# Shaping a nanobody against DinB

The target is the damage-inducible protein DinB from Saprospirales, or possibly one domain of it. The binder is a nanobody, a single antibody domain with three binding loops, CDR1 to CDR3.

Target sequence: MTLDSLLKDYVAYNYWANERIIHWLKTKPAEKITLYVASSFPSLRATLLHIWAAEDIWLHRLQQISPTEFLSNTFQGTDEELFERLLQNSESFKNFINRQSSDFFDLTIAYKHTTGKQYEQYSAEIIQHCMQHSTFHRGQIITIARNLEITDPPKTDYIEYVRLKHSNLL

Starting nanobody: QVQLQESGGGLVQAGGSLRLSCVASGRTFSINFYVWFRQAPGKERKFVAAIQGGDTYYAESVKGRFTISRDNAKNTVHLQMNSLKPEDTAVYYCHSSDGEDYEEYWGKGTQVTVSS

The two are predicted to dock like this:
Amino acid sequence: MTLDSLLKDYVAYNYWANERIIHWLKTKPAEKITLYVASSFPSLRATLLHIWAAEDIWLHRLQQISPTEFLSNTFQGTDEELFERLLQNSESFKNFINRQSSDFFDLTIAYKHTTGKQYEQYSAEIIQHCMQHSTFHRGQIITIARNLEITDPPKTDYIEYVRLKHSNLL
Amino acid sequence: QVQLQESGGGLVQAGGSLRLSCVASGRTFSINFYVWFRQAPGKERKFVAAIQGGDTYYAESVKGRFTISRDNAKNTVHLQMNSLKPEDTAVYYCHSSDGEDYEEYWGKGTQVTVSS
């Protein structure tokens, strides 16, 4: 197992996990998606929007583009558009990383934070951060859902993804 | 950095109205969303209302009476408070966060006092 193969697998897992969460939430009453629940963000919708916004900005930075806006502050679309855009972005993230040669994972990426402050981070650290960040907030999605009496979440453990992949059941 | 300044508090009779404003200054273009909290004497700070993009959220106790809005051109968030009750008496705080890094910013608060 190499660093690049592990990180390529991690982004594929992230897309798989986001897909399961989104498909699950699509089966729930639409009014619950926007109901207030006390958390880092005020609803399932707001938390999903944050996941998308973070995956979007990090994918841009890995491509050496520094957006000046964070999507969560400007997006005004429907829940359906949010679901679609999040999944499209996670898939693009996966495809971008999977196309990279081993040298990419040793690179240092310079980028500008939306506040204008400049940073320099290893590409591998950026990928690791983004994947951990989405995992953290998927955990919050599960908790928010339980507070809304939605108690049937899909399994999104990384090891479940690995088992399914090794069994050709993806 | 982001700095938040509330205004519009004061003394008002029950049934009256006040409009609070929160002006954000500094590097405001990265702000994820705005929240109003309030804190009555001896009580914990409680959620009142939030706005993120076009989405608004309200505590049950203020639904139908309070309206949150934002003016992005002026980096200002408003809380229109109608049909005020004595139990709305509190210091009202404006809060925002940088959605990218979870940096939180708080105003100093503005006092709202509702007399019966």

Residues are numbered sequentially along each chain, without an antibody numbering scheme. The site on DinB includes a loop carrying Tyr36, Phe41 and Pro42, another carrying Phe70, three helical histidines (His50, His133 and His137), and a stretch from His113 to Thr115. All structures and outcomes here are computed by a model, and none is measured.

1. What happens with alanine in place of the binder's Phe29 and tyrosine in place of Gln52? Prediction: the design comes out far ahead and becomes the running best. In CDR2, glutamine only grazes DinB, whereas Tyr52 lies against target Phe41, Pro42, Ala46, Leu49 and Ser72. In CDR1, Ala29 gives up phenylalanine's contact with target Thr115. An aromatic ring filling a mostly nonpolar patch is the likelier explanation, though neither substitution is tested alone.

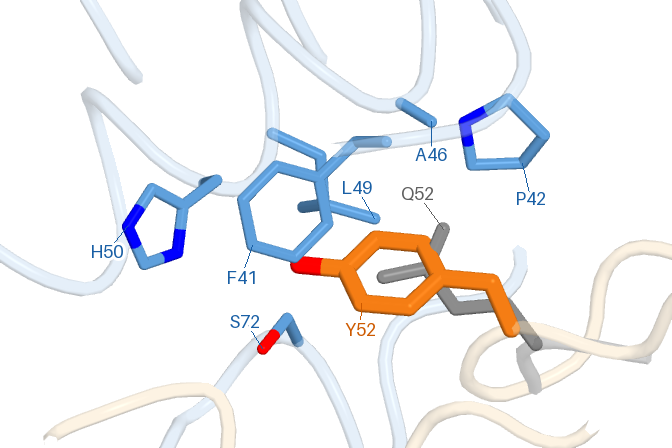
Tyrosine (orange) in place of Gln52 (gray), with target Phe41, Pro42, Ala46 and Leu49 in blue. Throughout, dashed lines are the polar contacts of just the one model drawn; the discussion ignores those that don't recur across predictions.

2. What about serine in place of Gly53 and histidine in place of Tyr57, both in CDR2? Prediction: this pair falls far behind the running best. Ser53 gains hydrogen bonds to the backbone of target Ser72 and Phe75. His57 keeps tyrosine's contacts with target Tyr36 and Pro42 but trades Ser43 for a backbone bond to Thr34. The binder's Glu100 also loses its backbone bond to target Thr114. Losing glycine's flexibility or placing a more polar ring at 57 could be costly.

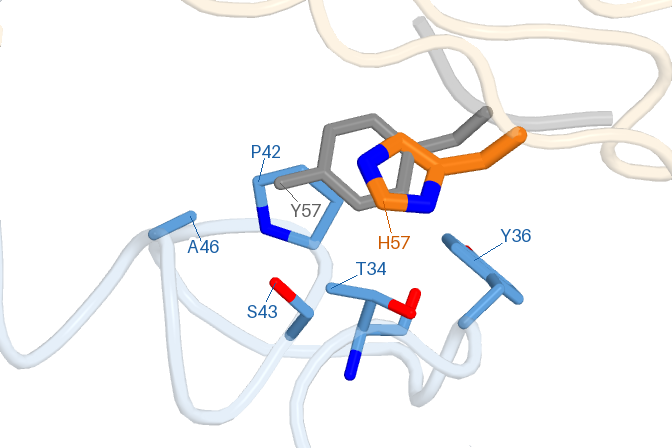
Histidine in place of Tyr57, near target Thr34, Tyr36, Pro42 and Ser43.

3. How do glycine in place of Ser30 and glutamate in place of Tyr102 fare? Prediction: the design is about level, so the running best stands. Ser30, in CDR1, has only faint contact with target Thr114 and Thr115 to lose. In CDR3, Glu102 preserves tyrosine's hydrogen bonds to target His50, His133 and His137, and still touches Phe41.

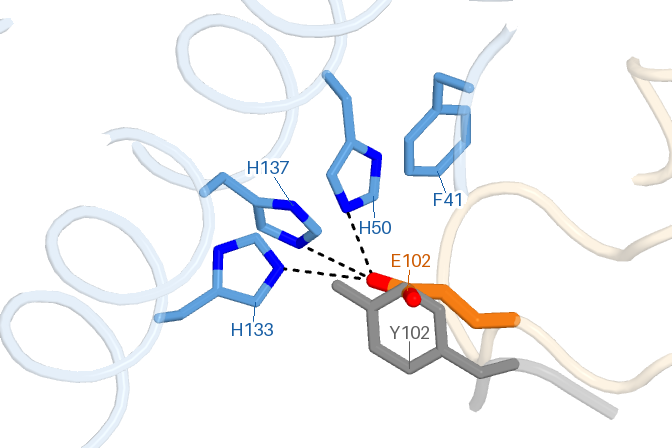
Glutamate in place of Tyr102, with target Phe41, His50, His133 and His137.

4. And glutamate in place of Tyr102 by itself? Prediction: again level, and it is not kept. The carboxylate bonds to the same three target histidines as the tyrosine hydroxyl, so the ring seems dispensable. The match with design 3 suggests that Ser30 contributes little at this stage.

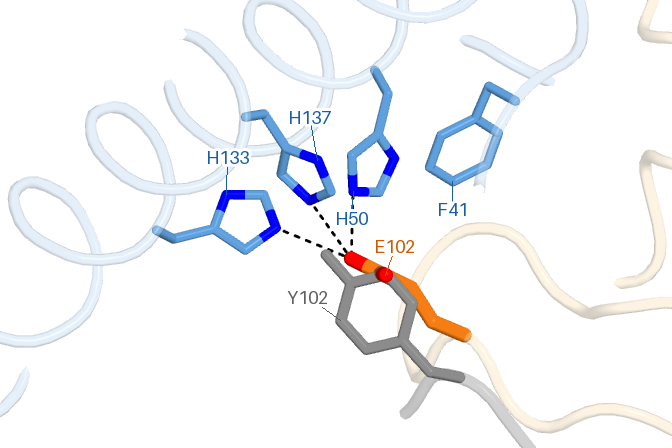
Glutamate in place of Tyr102, facing target His50, His133 and His137.

5. What if leucine in place of Phe33 accompanies glutamate in place of Tyr102? Prediction: the design comes out ahead, and both substitutions enter the running best. Since Glu102 alone changes little, the gain points to Leu33 in CDR1, at least in this pairing. Leucine rests on target Pro42, whereas phenylalanine touches Phe41 as well. The contacts don't explain the gain, but a smaller hydrophobic side chain may fit more comfortably.

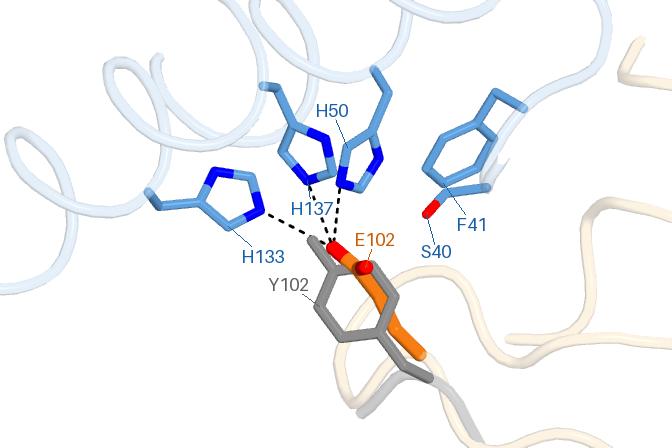
Glutamate in place of Tyr102, with target Ser40, Phe41, His50, His133 and His137.

6. What does glutamate in place of Gly99 do? Prediction: it moves ahead and becomes the running best. This CDR3 glycine scarcely reaches the target, while Glu99 hydrogen-bonds to target His50 and Ser72 and lies against His50 and Phe70. The binder's Ala29, Ser30 and Asn32 gain contacts too, although its Asp101 lets go of target His113. Glutamate probably fills vacant space while finding polar partners for its tip.

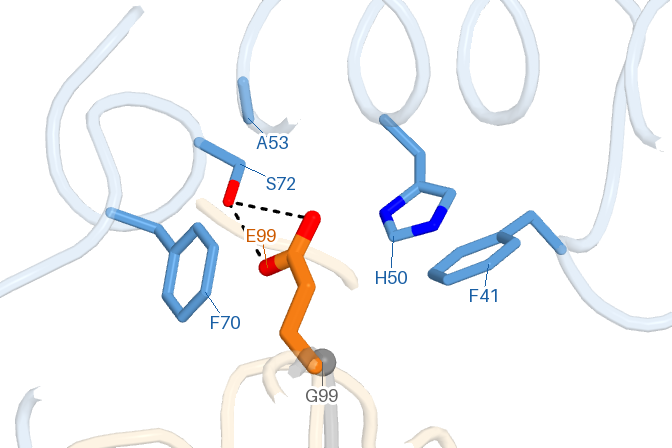
Glutamate in place of Gly99, among target His50, Phe70 and Ser72.

7. How about threonine in place of Ser30 and isoleucine in place of Gly54? Prediction: about even, with neither carried forward. Position 30 shifts from target Phe70 to Thr114, and Ile54 in CDR2 settles against target Phe75 and Gln76. Meanwhile the binder's framework Arg70 loses its hydrogen bond to target Asn73. Gains and losses may cancel.

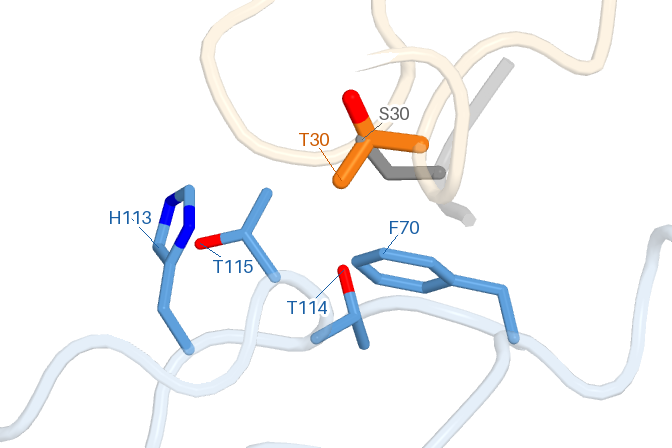
Threonine in place of Ser30, near target Phe70 and Thr114.

8. What comes of tryptophan in place of both Asn32 and Leu33? Prediction: the design finishes behind the running best. Trp32 touches target Ser72 and Asn73 but lacks asparagine's hydrogen bond to Ser72. Trp33 adds target Ser40 to Phe41 and Pro42, both of which leucine now touches. The binder's Arg27, Ala29 and Ser30 all lose contacts, suggesting that the bulky rings displace CDR1.

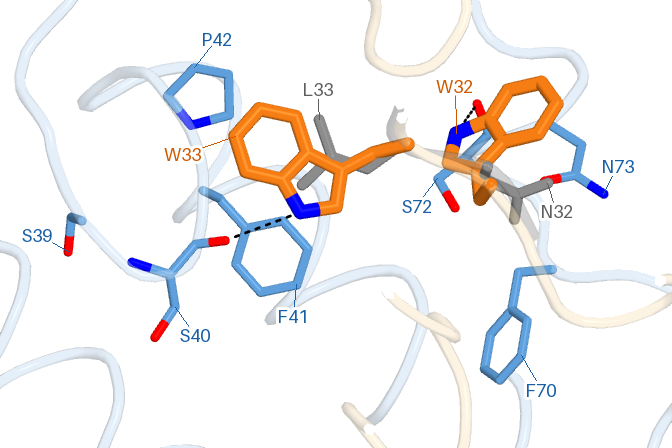
Tryptophans in place of Asn32 and Leu33, beside target Ser40, Phe41, Pro42, Ser72 and Asn73.

9. What follows from asparagine in place of Tyr52 and proline in place of Glu100? Prediction: this design lands far behind. Asn52 merely brushes target Ala46 and Leu49, where tyrosine sits firmly. Pro100, in CDR3, touches target Ala54 and Ile57 but forfeits glutamate's salt bridge to Arg61 and hydrogen bonds to His113 and Thr114. Either loss could matter, and their shares cannot be separated.

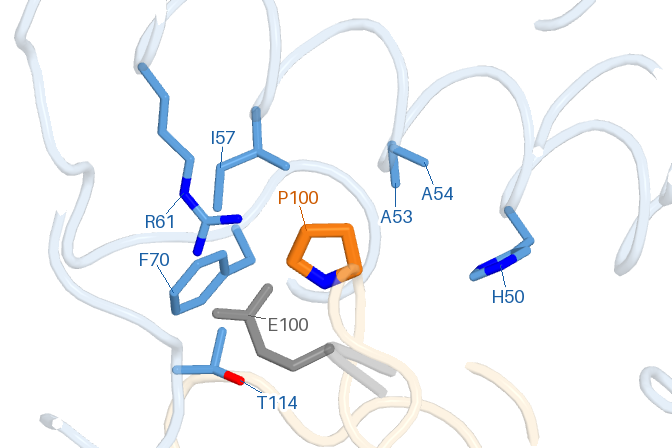
Proline in place of Glu100, with target Ala54, Ile57, Arg61 and Thr114.

10. How does the binder do with isoleucine in place of Tyr52 and lysine in place of Glu102? Prediction: it comes out behind. Ile52 keeps target Phe41 and Ala46 and touches Pro42, but misses Leu49 and Ser72. Lys102 is still modelled bonding to the three target histidines. The shorter reach at 52, the reversed charge at 102, or both may be responsible.

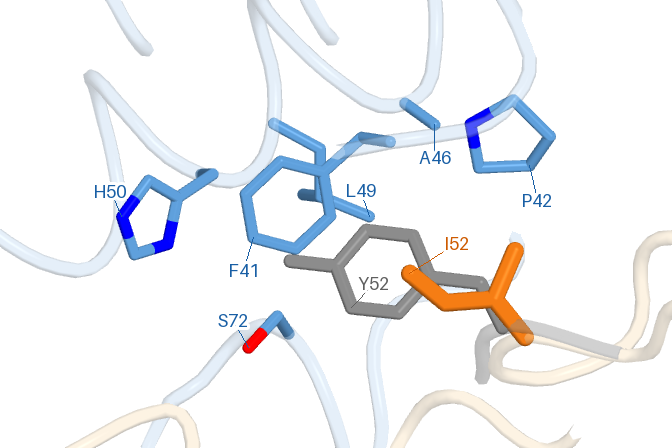
Isoleucine in place of Tyr52, with target Phe41, Pro42, Ala46, Leu49 and Ser72.

11. What about tyrosine in place of Glu99? Prediction: it trails the running best. The ring lies against target Glu69, Phe70, Asn73 and Thr114, abandoning glutamate's hydrogen bonds to His50 and Ser72. The binder's Ala29, Ser30 and Tyr52 each lose a contact. With glycine also behind glutamate, this position seems to reward well-placed hydrogen bonds more than sheer size.

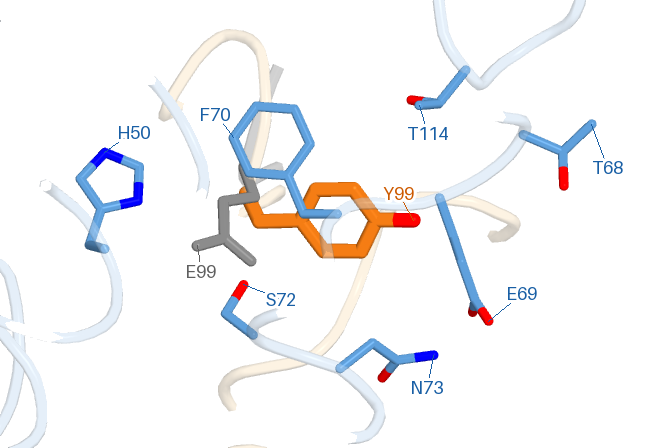
Tyrosine in place of Glu99, near target His50, Glu69, Phe70 and Ser72.

12. What is the effect of leucine in place of Tyr57? Prediction: little changes, and tyrosine stays. Leucine retains the contacts with target Tyr36 and Pro42 but loses Ser43, and a few CDR1 contacts lapse. Nonpolar contact appears sufficient here, so the missing Ser43 bond is unlikely to explain design 2 by itself.

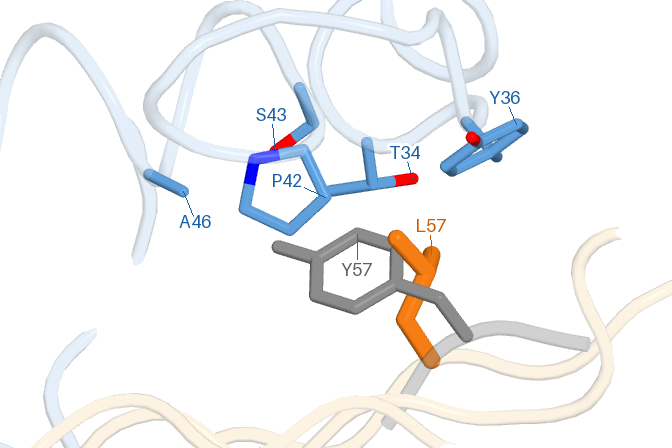
Leucine in place of Tyr57, beside target Tyr36, Pro42 and Ser43.

13. Where do asparagine in place of Ala29 and tryptophan in place of Leu33 leave the design? Prediction: behind the running best. Asn29 keeps target Thr114 but loses Thr115, while Trp33 again spreads across target Ser40, Phe41 and Pro42. Both designs containing Trp33 trail, which hints at crowding, although each carries another substitution.

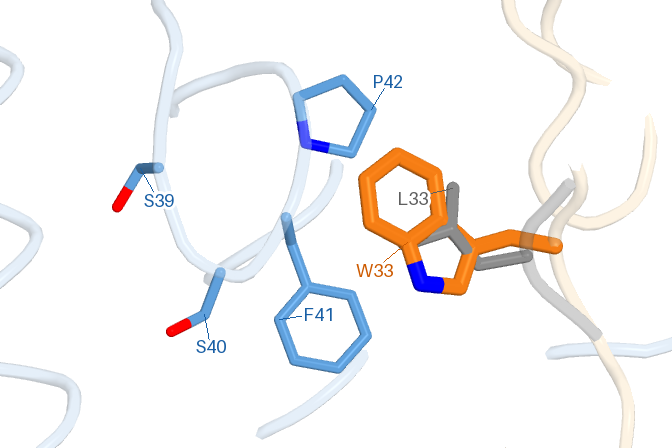
Tryptophan in place of Leu33, next to target Ser40, Phe41 and Pro42.

14. What about phenylalanine in place of Leu33 with leucine in place of Tyr57? Prediction: the pair slips behind. Leu57 makes the same contacts as in design 12, where it is neutral, so Phe33 is the probable cause. It touches target Phe41 and Pro42 just as leucine does, leaving the difference unexplained by its contacts, but the result agrees with design 5.

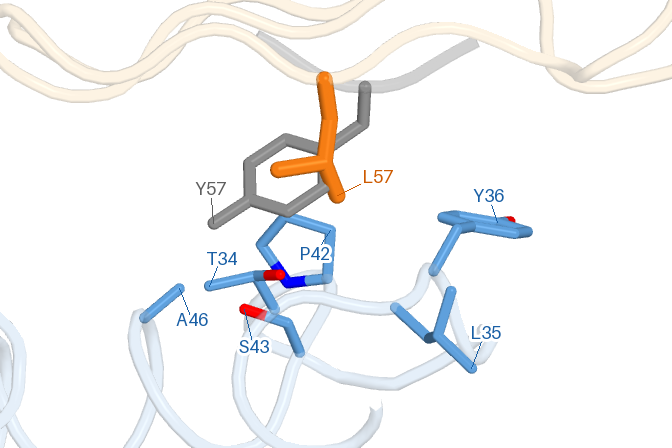
Leucine in place of Tyr57, with target Tyr36, Pro42 and Ser43.

15. How does serine in place of Asn32 compare? Prediction: it draws roughly level and is not adopted. The shorter side chain loses the hydrogen bond to target Ser72 and only skims Asn73. That bond seems to add little, which makes bulk a more plausible explanation for design 8.

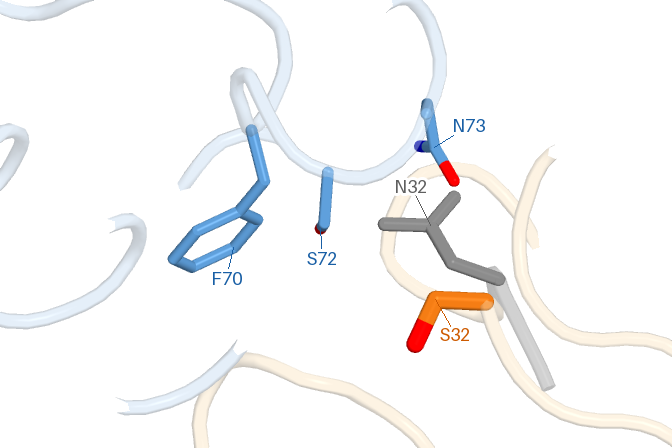
Serine in place of Asn32, near target Ser72 and Asn73.

16. What happens with isoleucine in place of Tyr57 and serine in place of Glu102? Prediction: the design holds even, leaving the running best unchanged. Like leucine, Ile57 covers target Tyr36 and Pro42. Ser102 makes no stable contact, so the bonds to all three target histidines vanish. They may be worth less than they look, perhaps because burying a charge offsets their benefit.

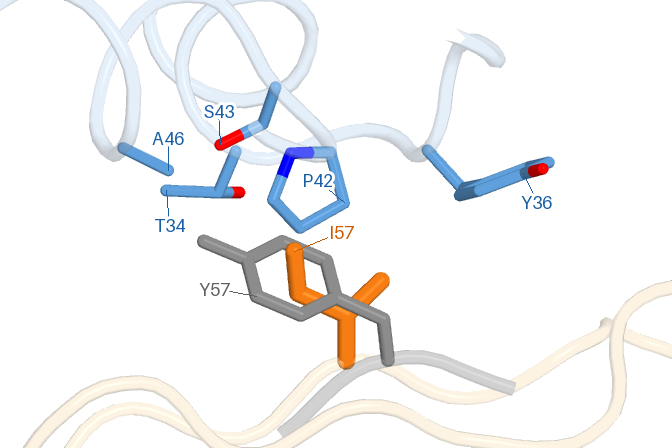
Isoleucine in place of Tyr57, beside target Tyr36, Pro42 and Ser43.

17. And phenylalanine in place of Ala29 with glycine in place of Glu102? Prediction: neither ahead nor behind, and neither is kept. Phe29 touches target Thr114 but not Thr115, and Gly102 leaves the target histidines without their bonds to this position. Restoring the original phenylalanine at no evident net cost supports Tyr52 as the likely source of the gain in design 1.

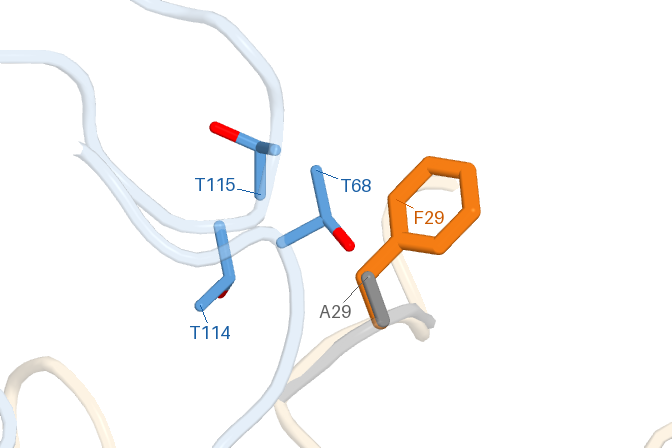
Phenylalanine in place of Ala29, near target Thr114 and Thr115.

18. What does serine in place of Ala29 bring? Prediction: about the same result, so alanine remains. The hydroxyl bonds to the backbone of target Thr114 and Thr115, where alanine simply rests against them. These bonds may do little more than replace bonds to water.

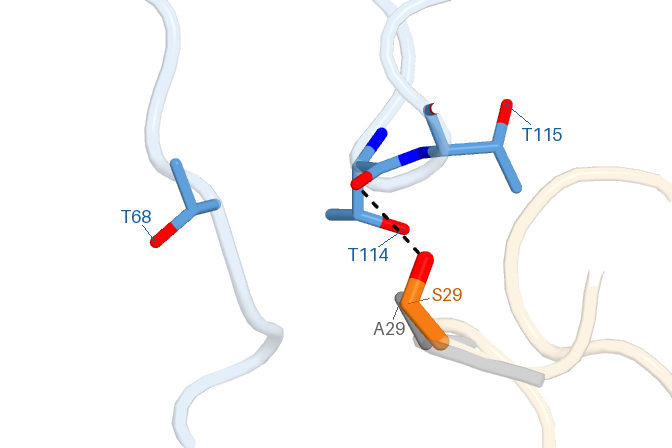
Serine in place of Ala29, beside target Thr114 and Thr115.

The overall best is design 6, which carries Ala29, Leu33, Tyr52, Glu99 and Glu102. It comes out far ahead of the starting nanobody in the prediction, and its interface is modelled with confidence.

Final nanobody: QVQLQESGGGLVQAGGSLRLSCVASGRTASINLYVWFRQAPGKERKFVAAIYGGDTYYAESVKGRFTISRDNAKNTVHLQMNSLKPEDTAVYYCHSSDEEDEEEYWGKGTQVTVSS

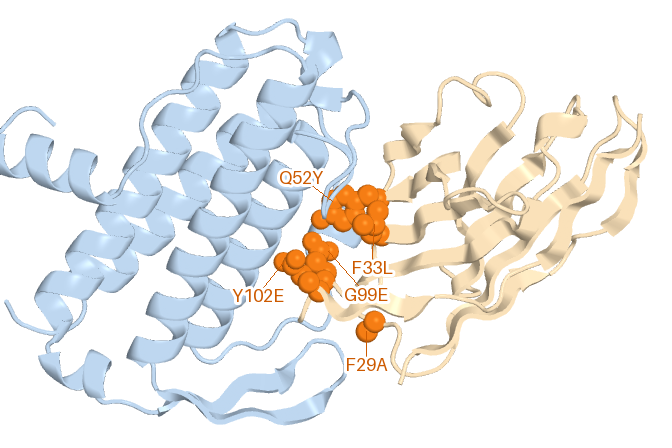
The final complex, with DinB in pale blue, the nanobody in pale orange and the side chains that differ from the start as orange spheres.

So what does DinB want from a binder? The predictions favor a large aromatic side chain at binder position 52, reaching target Phe41, Ala46 and Leu49, and leucine at 33 against Phe41 and Pro42. At 99 they favor glutamate, bonded to target His50 and Ser72. Binder Glu100, paired with target Arg61, looks worth keeping, though it is never changed alone. The same caution applies to binder Asp55, which forms a salt bridge with target Arg45, and framework Phe47, on target Tyr36, since neither is varied at all.

At binder position 57, tyrosine, leucine or isoleucine can cover target Tyr36 and Pro42. Positions 29, 30 and 102 accept several side chains, and serine is tolerated at 32. The predictions argue against aromatic bulk at 33 and 99 and, less certainly, against shrinking 52, proline at 100, or Ser53 combined with His57. They also caution against judging a design by its hydrogen bonds alone, since several come and go here with little change in predicted binding.